# Side-chain substitutions in a minibinder against human methylated-DNA–protein-cysteine methyltransferase

Target sequence: MDKDCEMKRTTLDSPLGKLELSGCEQGLHEIKLLGKGTSAADAVEVPAPAAVLGGPEPLMQCTAWLNAYFHQPEAIEEFPVPALHHPVFQQESFTRQVLWKLLKVVKFGEVISYQQLAALAGNPKAARAVGGAMRGNPVPILIPCHRVVCSSGAVGNYSGGLAVKEWLLAHEGHRLGKPGLGGSSGLAGAWLKGAGATSGSPPAGRN

Starting binder sequence: NRELRRLERRYARLSRRYMRHFAELFYLFNQYRARGGDPALLEQMKKVRKRLRVLEDMKAEVKRQMEEVRARLAQ

Predicted structure:
Amino acid sequence: MDKDCEMKRTTLDSPLGKLELSGCEQGLHEIKLLGKGTSAADAVEVPAPAAVLGGPEPLMQCTAWLNAYFHQPEAIEEFPVPALHHPVFQQESFTRQVLWKLLKVVKFGEVISYQQLAALAGNPKAARAVGGAMRGNPVPILIPCHRVVCSSGAVGNYSGGLAVKEWLLAHEGHRLGKPGLGGSSGLAGAWLKGAGATSGSPPAGRN
Amino acid sequence: NRELRRLERRYARLSRRYMRHFAELFYLFNQYRARGGDPALLEQMKKVRKRLRVLEDMKAEVKRQMEEVRARLAQ
Repeated sequence: MDKDCEMKRTTLDSPLGKLELSGCEQGLHEIKLLGKGTSAADAVEVPAPAAVLGGPEPLMQCTAWLNAYFHQPEAIEEFPVPALHHPVFQQESFTRQVLWKLLKVVKFGEVISYQQLAALAGNPKAARAVGGAMRGNPVPILIPCHRVVCSSGAVGNYSGGLAVKEWLLAHEGHRLGKPGLGGSSGLAGAWLKGAGATSGSPPAGRN
Repeated sequence: NRELRRLERRYARLSRRYMRHFAELFYLFNQYRARGGDPALLEQMKKVRKRLRVLEDMKAEVKRQMEEVRARLAQ
């Protein structure tokens, strides 16, 4: 960790519960899912511009971006993506390459397999290491590790719990009018659960 | 150093302009949500986003120049 980073924190409400953002003037460091959300139909209130202006620029950008992601994703391209400053982005590594490719290439409503992402990141035989990179993603949602699925079509694991991953995938499929991204296109079958996932919470204690 | 102070003042001015446009973007977004996705508001948001991109580029250039001056002064 750069000892010159003056870390600031802010929180926002989301359908997944409270999210904690942390970062410094140089960039966003981390997005933490602090609690489980209820549904996408939760309150539509968006923080006033004055409330957003009280922190470092990367945190304000991330807050606005996440609000767009959850509530009006068709507008997401109009929000700046914050610079990233977590140590994983400051060291050249396969993990950094995987996270960077995922951010740049796999868009809202798309999925990619672990093997495909490994190839994209320069080592087609490193699918297991891609799994490690997904577990180490410090800024989930923004870097969309939930979009990485098994080549079989199975959803796979997720650091925030399978229910969270299924919710995010369902959210993206529903907003694009795609009832089953896991069908003949080779996407995970969890998309067939997308309409039900927004109404269902994960069982307690099983993630 | 006079050059560094001038660059710092320029960066501060650009940052204030950036924050004004960012606040405008977020205000338009709030209206966009409240009105159920009005395409005219989305177009206004796109115009503001273009101004933000220009300011982002200008701020990055000034910051690079400041870093160059600081490096010279450290020698």

The target was the human DNA repair protein methylated-DNA–protein-cysteine methyltransferase. Its largely helical site combined nonpolar residues, including Val52, Met60, Ala64 and Phe79, with the acidic Glu57, Glu74 and Glu78. The 75-residue binder met this surface with two helices.

All structures and effects described here were predicted by models, and none was checked by experiment. Each trial modified the best design so far, termed the parent, and was compared with it.

## Trial 1: Lys46His + Lys59Gln

Lys46His + Lys59Gln gave a large predicted loss. On binder helix 2, His46 still touched target Glu78 and added a hydrogen bond, but neutral Gln59 gave up the salt bridge to target Glu57. The missing charge pair was a plausible cause, although neither substitution was tested alone.

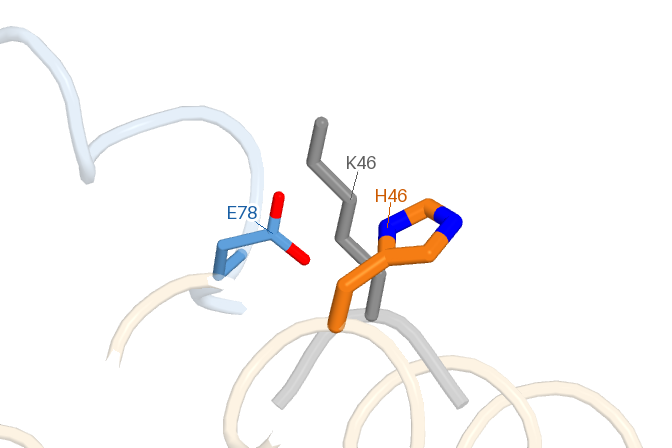
Lys46His beside target Glu78, with the old side chain gray, the new one orange and the target blue. Only one of the repeated predictions is pictured each time, with dashes for its possible hydrogen bonds; the description keeps to bonds found in a majority of the models.

## Trial 2: Tyr18Gln

Tyr18Gln was predicted to diminish binding sharply. Tyr18, on binder helix 1, had rested against target Glu57 and hydrogen-bonded to Gln61, and without it the binder could not be placed reliably. Glutamine also forms hydrogen bonds, so the ring's reach and packing surface probably mattered.

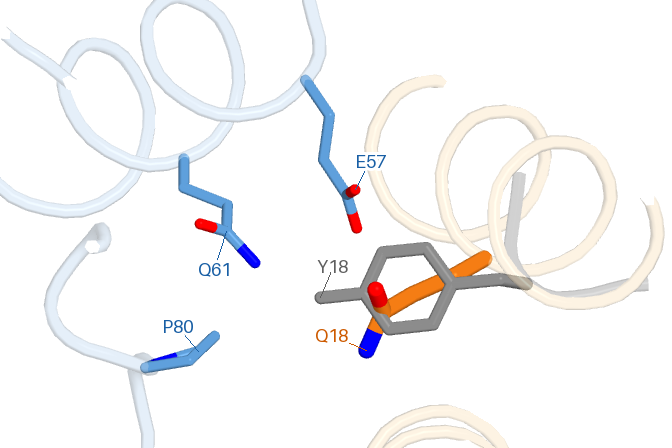
Tyr18Gln with target Glu57, Gln61 and Pro80.

## Trial 3: Phe29His + Arg33Phe

Phe29His + Arg33Phe made a far poorer predicted binder. On helix 1, Phe29 had lain among target Asn67, Ala68, Gln72 and Phe79, while binder Arg33 hydrogen-bonded to target His71. The variant's binding mode was uncertain. Either a more polar ring at 29 or the loss of a hydrogen-bond donor at 33 could have been responsible.

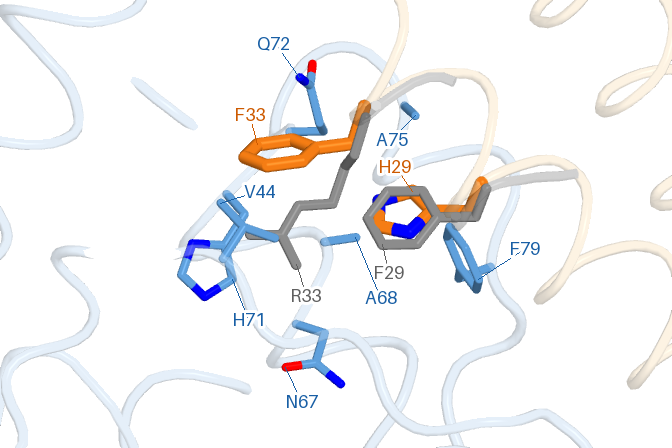
Phe29His + Arg33Phe with target residues including Ala68, His71, Gln72 and Phe79.

## Trial 4: Arg49Glu

Arg49Glu was computed to be highly unfavorable. Arg49, on binder helix 2, had contacted target Glu78 and Pro80, and no dependable complex emerged after its replacement. Repulsion between the new carboxylate and Glu78 was a likely explanation.

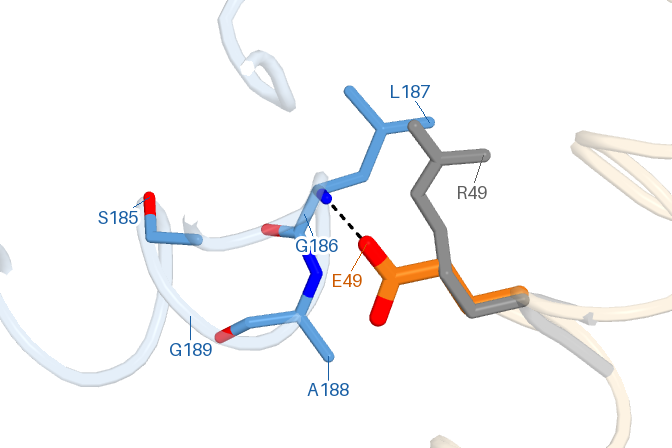
Arg49Glu, with the old binder superposed on the new pose and target Ser185 to Gly189 drawn.

## Trial 5: Leu25Asp + Phe29Ile

With Leu25Asp + Phe29Ile, the design was expected to be a much weaker binder. Both original helix 1 residues had touched target Phe79, and the variant had no well-defined placement. Burying aspartate against a nonpolar ring is costly, and isoleucine lacks phenylalanine's flat face, so both may have contributed.

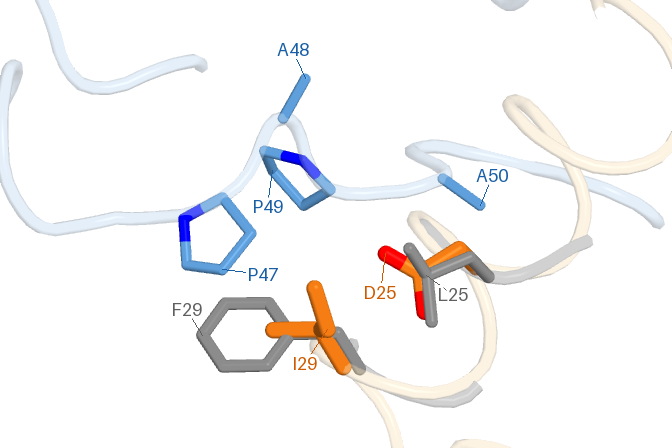
Leu25Asp + Phe29Ile, with the old binder overlaid on the new pose and target Pro47 to Ala50 drawn.

## Trial 6: Phe29Val + Arg49Val

A large predicted loss followed Phe29Val + Arg49Val. The original side chains had together covered target Glu78, Phe79 and Pro80, which short valines probably could not reach. The modelled complex was too uncertain to assign new contacts.

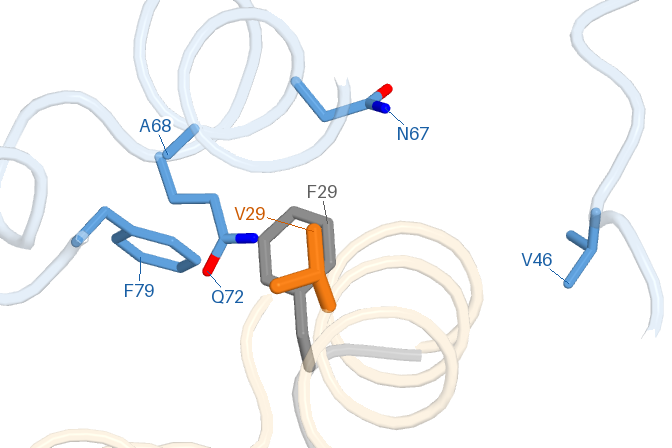
Phe29Val with target Val46, Asn67, Ala68, Gln72 and Phe79.

## Trial 7: Tyr18Ser + Phe26Glu

Tyr18Ser + Phe26Glu was predicted to diminish binding greatly, and yielded no trustworthy arrangement of the chains. Phe26, on binder helix 1, had occupied a nonpolar patch of target Pro47, Ala48, Val52 and Ala64, presumably a poor setting for a charge. However, replacing binder Tyr18 alone had been enough for a large loss in trial 2.

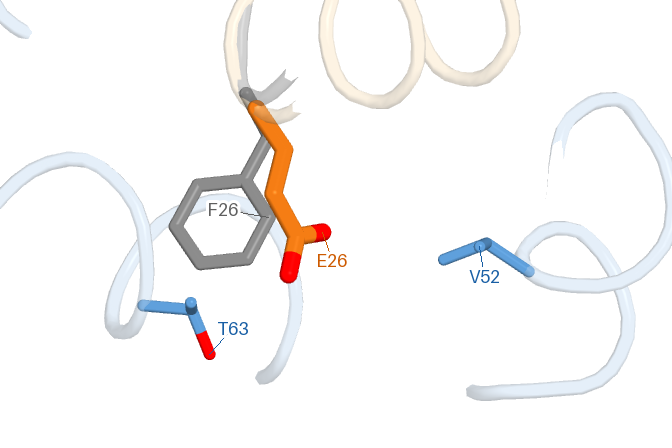
Phe26Glu, with the old binder aligned to the new pose and target Val52 and Thr63 drawn.

## Trial 8: Phe26Tyr

Phe26Tyr was predicted to boost binding, and the variant became the parent. The ring stayed against target Val52 and Ala64, met Pro49, and gained hydrogen bonds to Asn67 and the Pro47 backbone. Tyrosine apparently preserved the nonpolar fit while satisfying polar groups at the edge of the patch.

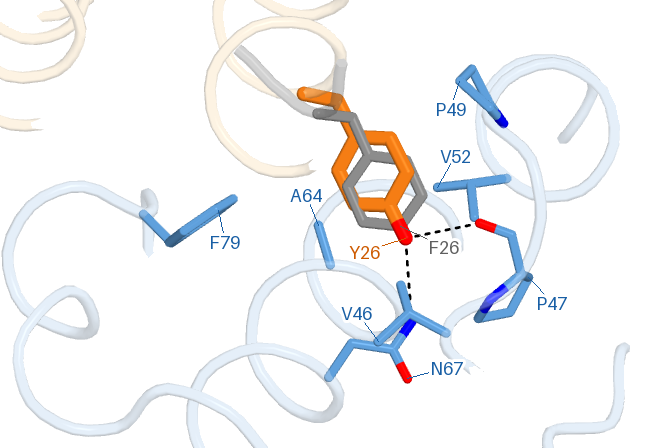
Phe26Tyr with target residues including Pro47, Pro49, Val52, Ala64 and Asn67.

## Trial 9: Tyr27Ser + Leu42Met

Tyr27Ser + Leu42Met brought a predicted gain, and both substitutions were carried forward. On helix 1, Ser27 lost the tyrosine's contact with target Pro49. On helix 2, Met42 kept the contact with target Ala75 and extended to Glu78. The longer, flexible methionine may have fitted better, but its effect was not isolated.

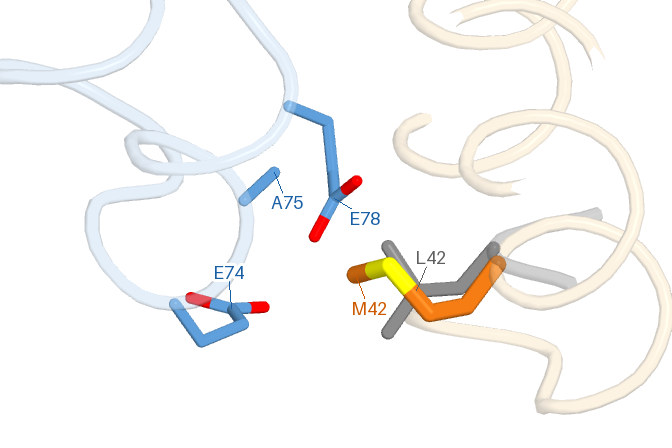
Leu42Met with target Glu74, Ala75 and Glu78.

## Trial 10: Arg49His

Arg49His produced a poorer predicted binder. Histidine stayed against target Glu78 and hydrogen-bonded to its backbone, but no longer reached Pro80. Together with the glutamate and valine variants, this suggested a preference for a long, positive side chain at binder position 49.

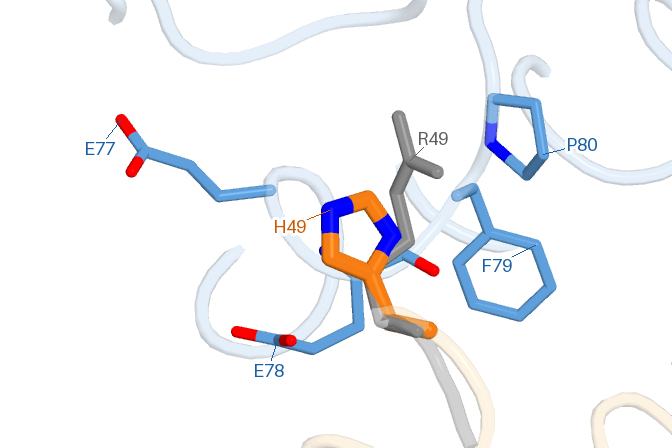
Arg49His with target Glu77, Glu78, Phe79 and Pro80.

## Trial 11: Lys59Arg

Lys59Arg left predicted binding essentially unchanged and was not adopted. Arginine preserved the salt bridge to target Glu57 that glutamine had lost, consistent with charge mattering more than shape at this position.

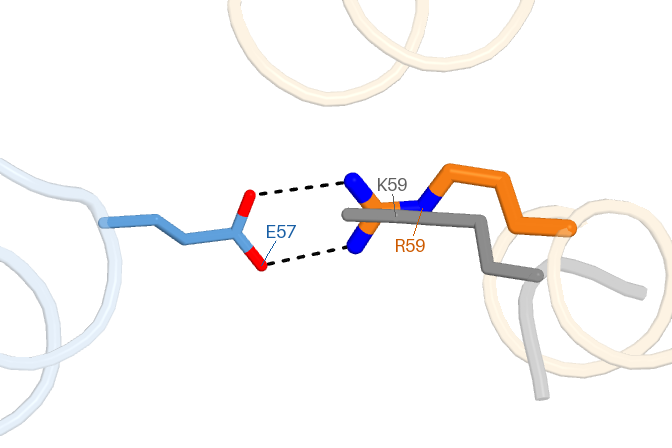
Lys59Arg with target Glu57.

## Trial 12: Asn30Leu

Asn30Leu was computed to be slightly favorable and was retained. On binder helix 1, asparagine had only grazed target Pro49, whereas leucine settled against it. A nonpolar side chain probably suited the proline ring better.

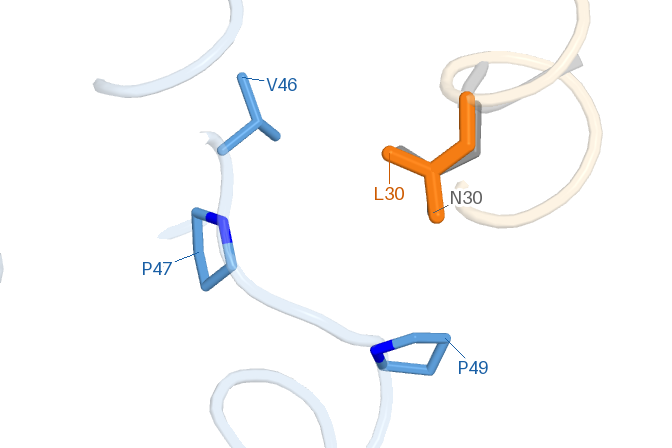
Asn30Leu with target Val46, Pro47 and Pro49.

## Trial 13: Met19Leu + Arg33His

The Met19Leu + Arg33His variant was expected to be a slightly stronger binder and replaced the parent. On helix 1, Leu19 touched target Met60 as methionine had. Binder His33 kept the contacts with target Val46, His71 and Gln72 and added a hydrogen bond to Gln72. That bond might explain the small gain, although the two substitutions were not separated.

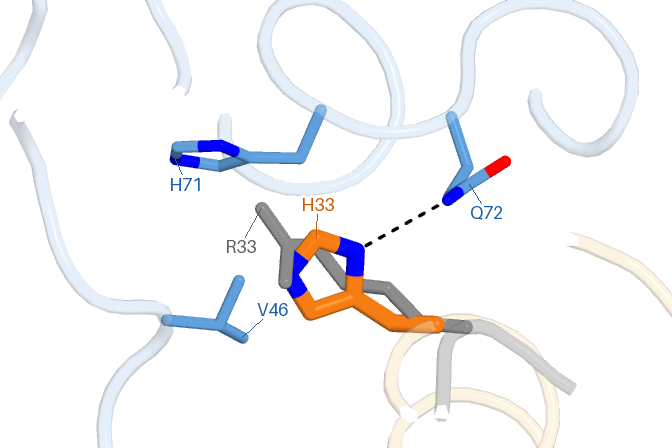
Arg33His with target Val46, His71 and Gln72.

## Trial 14: Lys63Arg

Lys63Arg made no appreciable predicted difference, so the parent stood. On binder helix 2, lysine had only brushed target Gln26, and arginine made similarly marginal contact with Glu25 and Gln26. The position seemed too peripheral for this conservative exchange to matter.

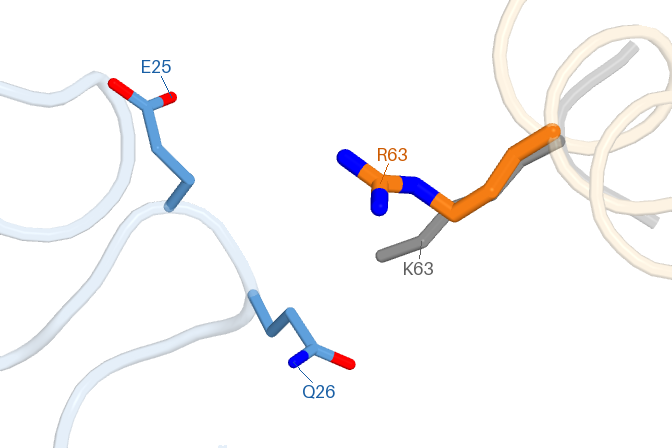
Lys63Arg with target Glu25 and Gln26.

## Trial 15: Tyr26Ile + Tyr32Leu

Tyr26Ile + Tyr32Leu was computed to be roughly neutral and was not kept. On binder helix 1, Ile26 lost the hydrogen bond to target Pro47 and most of the ring's packing. Binder Leu32 still touched target Gln72 but lost the hydrogen bond to Glu74. New contacts from binder Phe29 and Leu30 to target Pro47 may have compensated, but the contacts did not fully explain this tolerance.

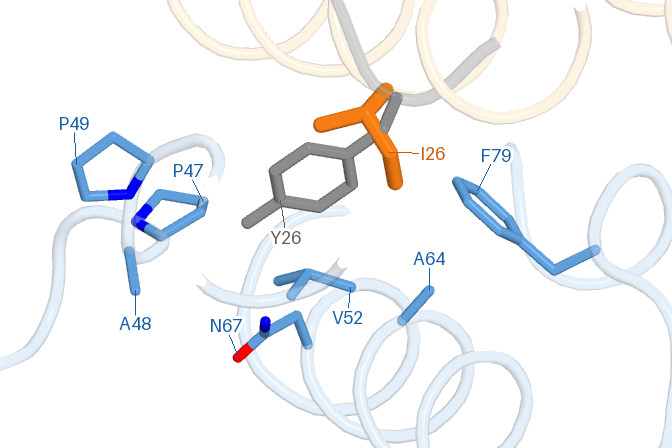
Tyr26Ile with target residues including Pro47, Val52, Ala64 and Phe79.

## Trial 16: Lys47Glu + Val69Ala

Neither a gain nor a loss was predicted for Lys47Glu + Val69Ala, and the parent was retained. Both helix 2 positions lacked persistent target contact before and after, which probably explained why even a charge reversal was tolerated.

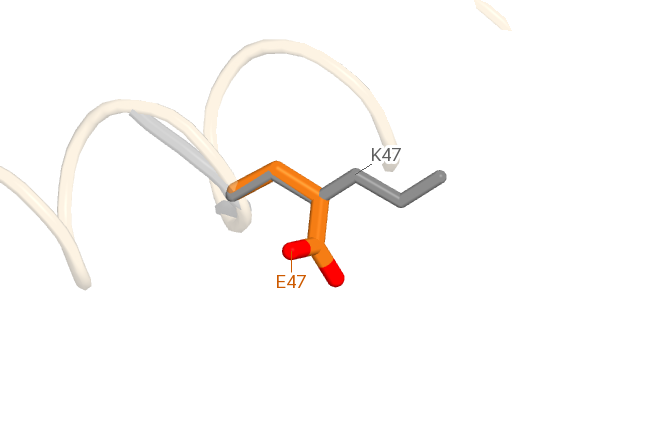
Lys47Glu, with no target residue near enough to be drawn.

## Trial 17: Phe22Tyr

The Phe22Tyr variant was expected to bind about as well as the parent and was not carried forward. From binder helix 1, either ring lay against target Leu53, Met60, Gln61, Ala64 and Pro80. Unlike at binder position 26, the added hydroxyl found no hydrogen-bond partner on the target, which may be why it brought no benefit.

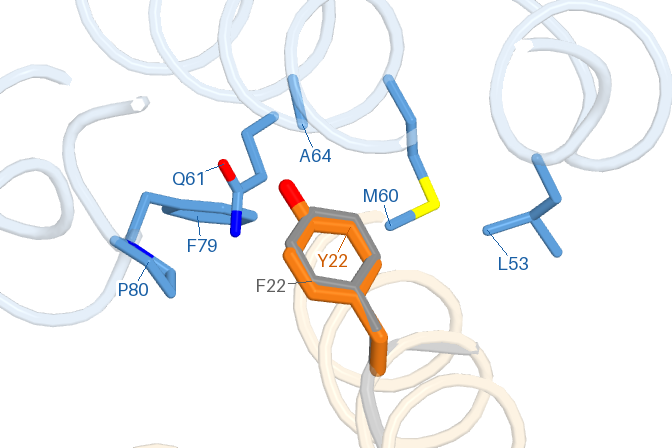
Phe22Tyr with target Leu53, Met60, Gln61, Ala64, Phe79 and Pro80.

## The final design

The best design was the product of trial 13, carrying Met19Leu + Phe26Tyr + Tyr27Ser + Asn30Leu + Arg33His + Leu42Met. It was a far better predicted binder than the starting design, and its interface was modelled with confidence.

Final binder sequence: NRELRRLERRYARLSRRYLRHFAELYSLFLQYHARGGDPALMEQMKKVRKRLRVLEDMKAEVKRQMEEVRARLAQ

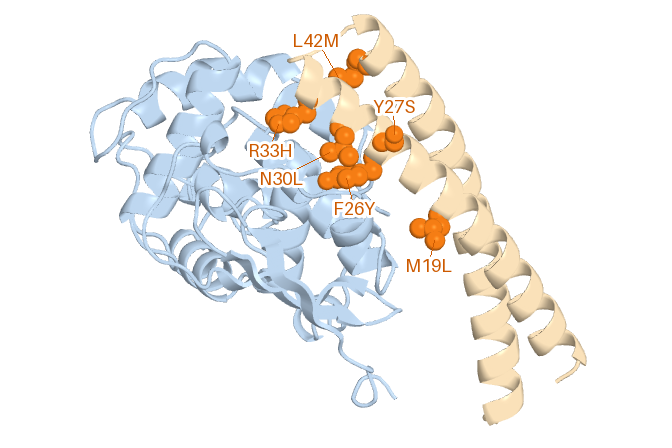
The final complex, with the target pale blue, the binder pale orange and side chains that differ from the start as orange spheres.

## What the predictions favored

The predictions favored an aromatic face on binder helix 1. Tyr18 had the clearest support, since replacing it alone caused a large predicted loss. Position 22 accepted phenylalanine or tyrosine. At 26, tyrosine surpassed phenylalanine, although isoleucine was tolerated alongside Tyr32Leu. Binder Leu25 and Phe29 covered target Phe79, and every variant lacking Phe29 fared badly, though each carried a second substitution. Leucine at 30 helped slightly, while Leu19, Ser27, His33 and Met42 were supported only as members of pairs.

On binder helix 2, the predictions favored long, positive side chains facing the target's glutamates: arginine at 49 beside Glu78, and lysine or arginine at 59 beside Glu57. They argued against shortening Tyr18 or placing an acidic or shorter residue at 49. With less certainty, because the evidence came from pairs, they also argued against replacing Phe29, removing the charge at 59, or introducing carboxylates at 25 and 26, opposite the target's nonpolar surface.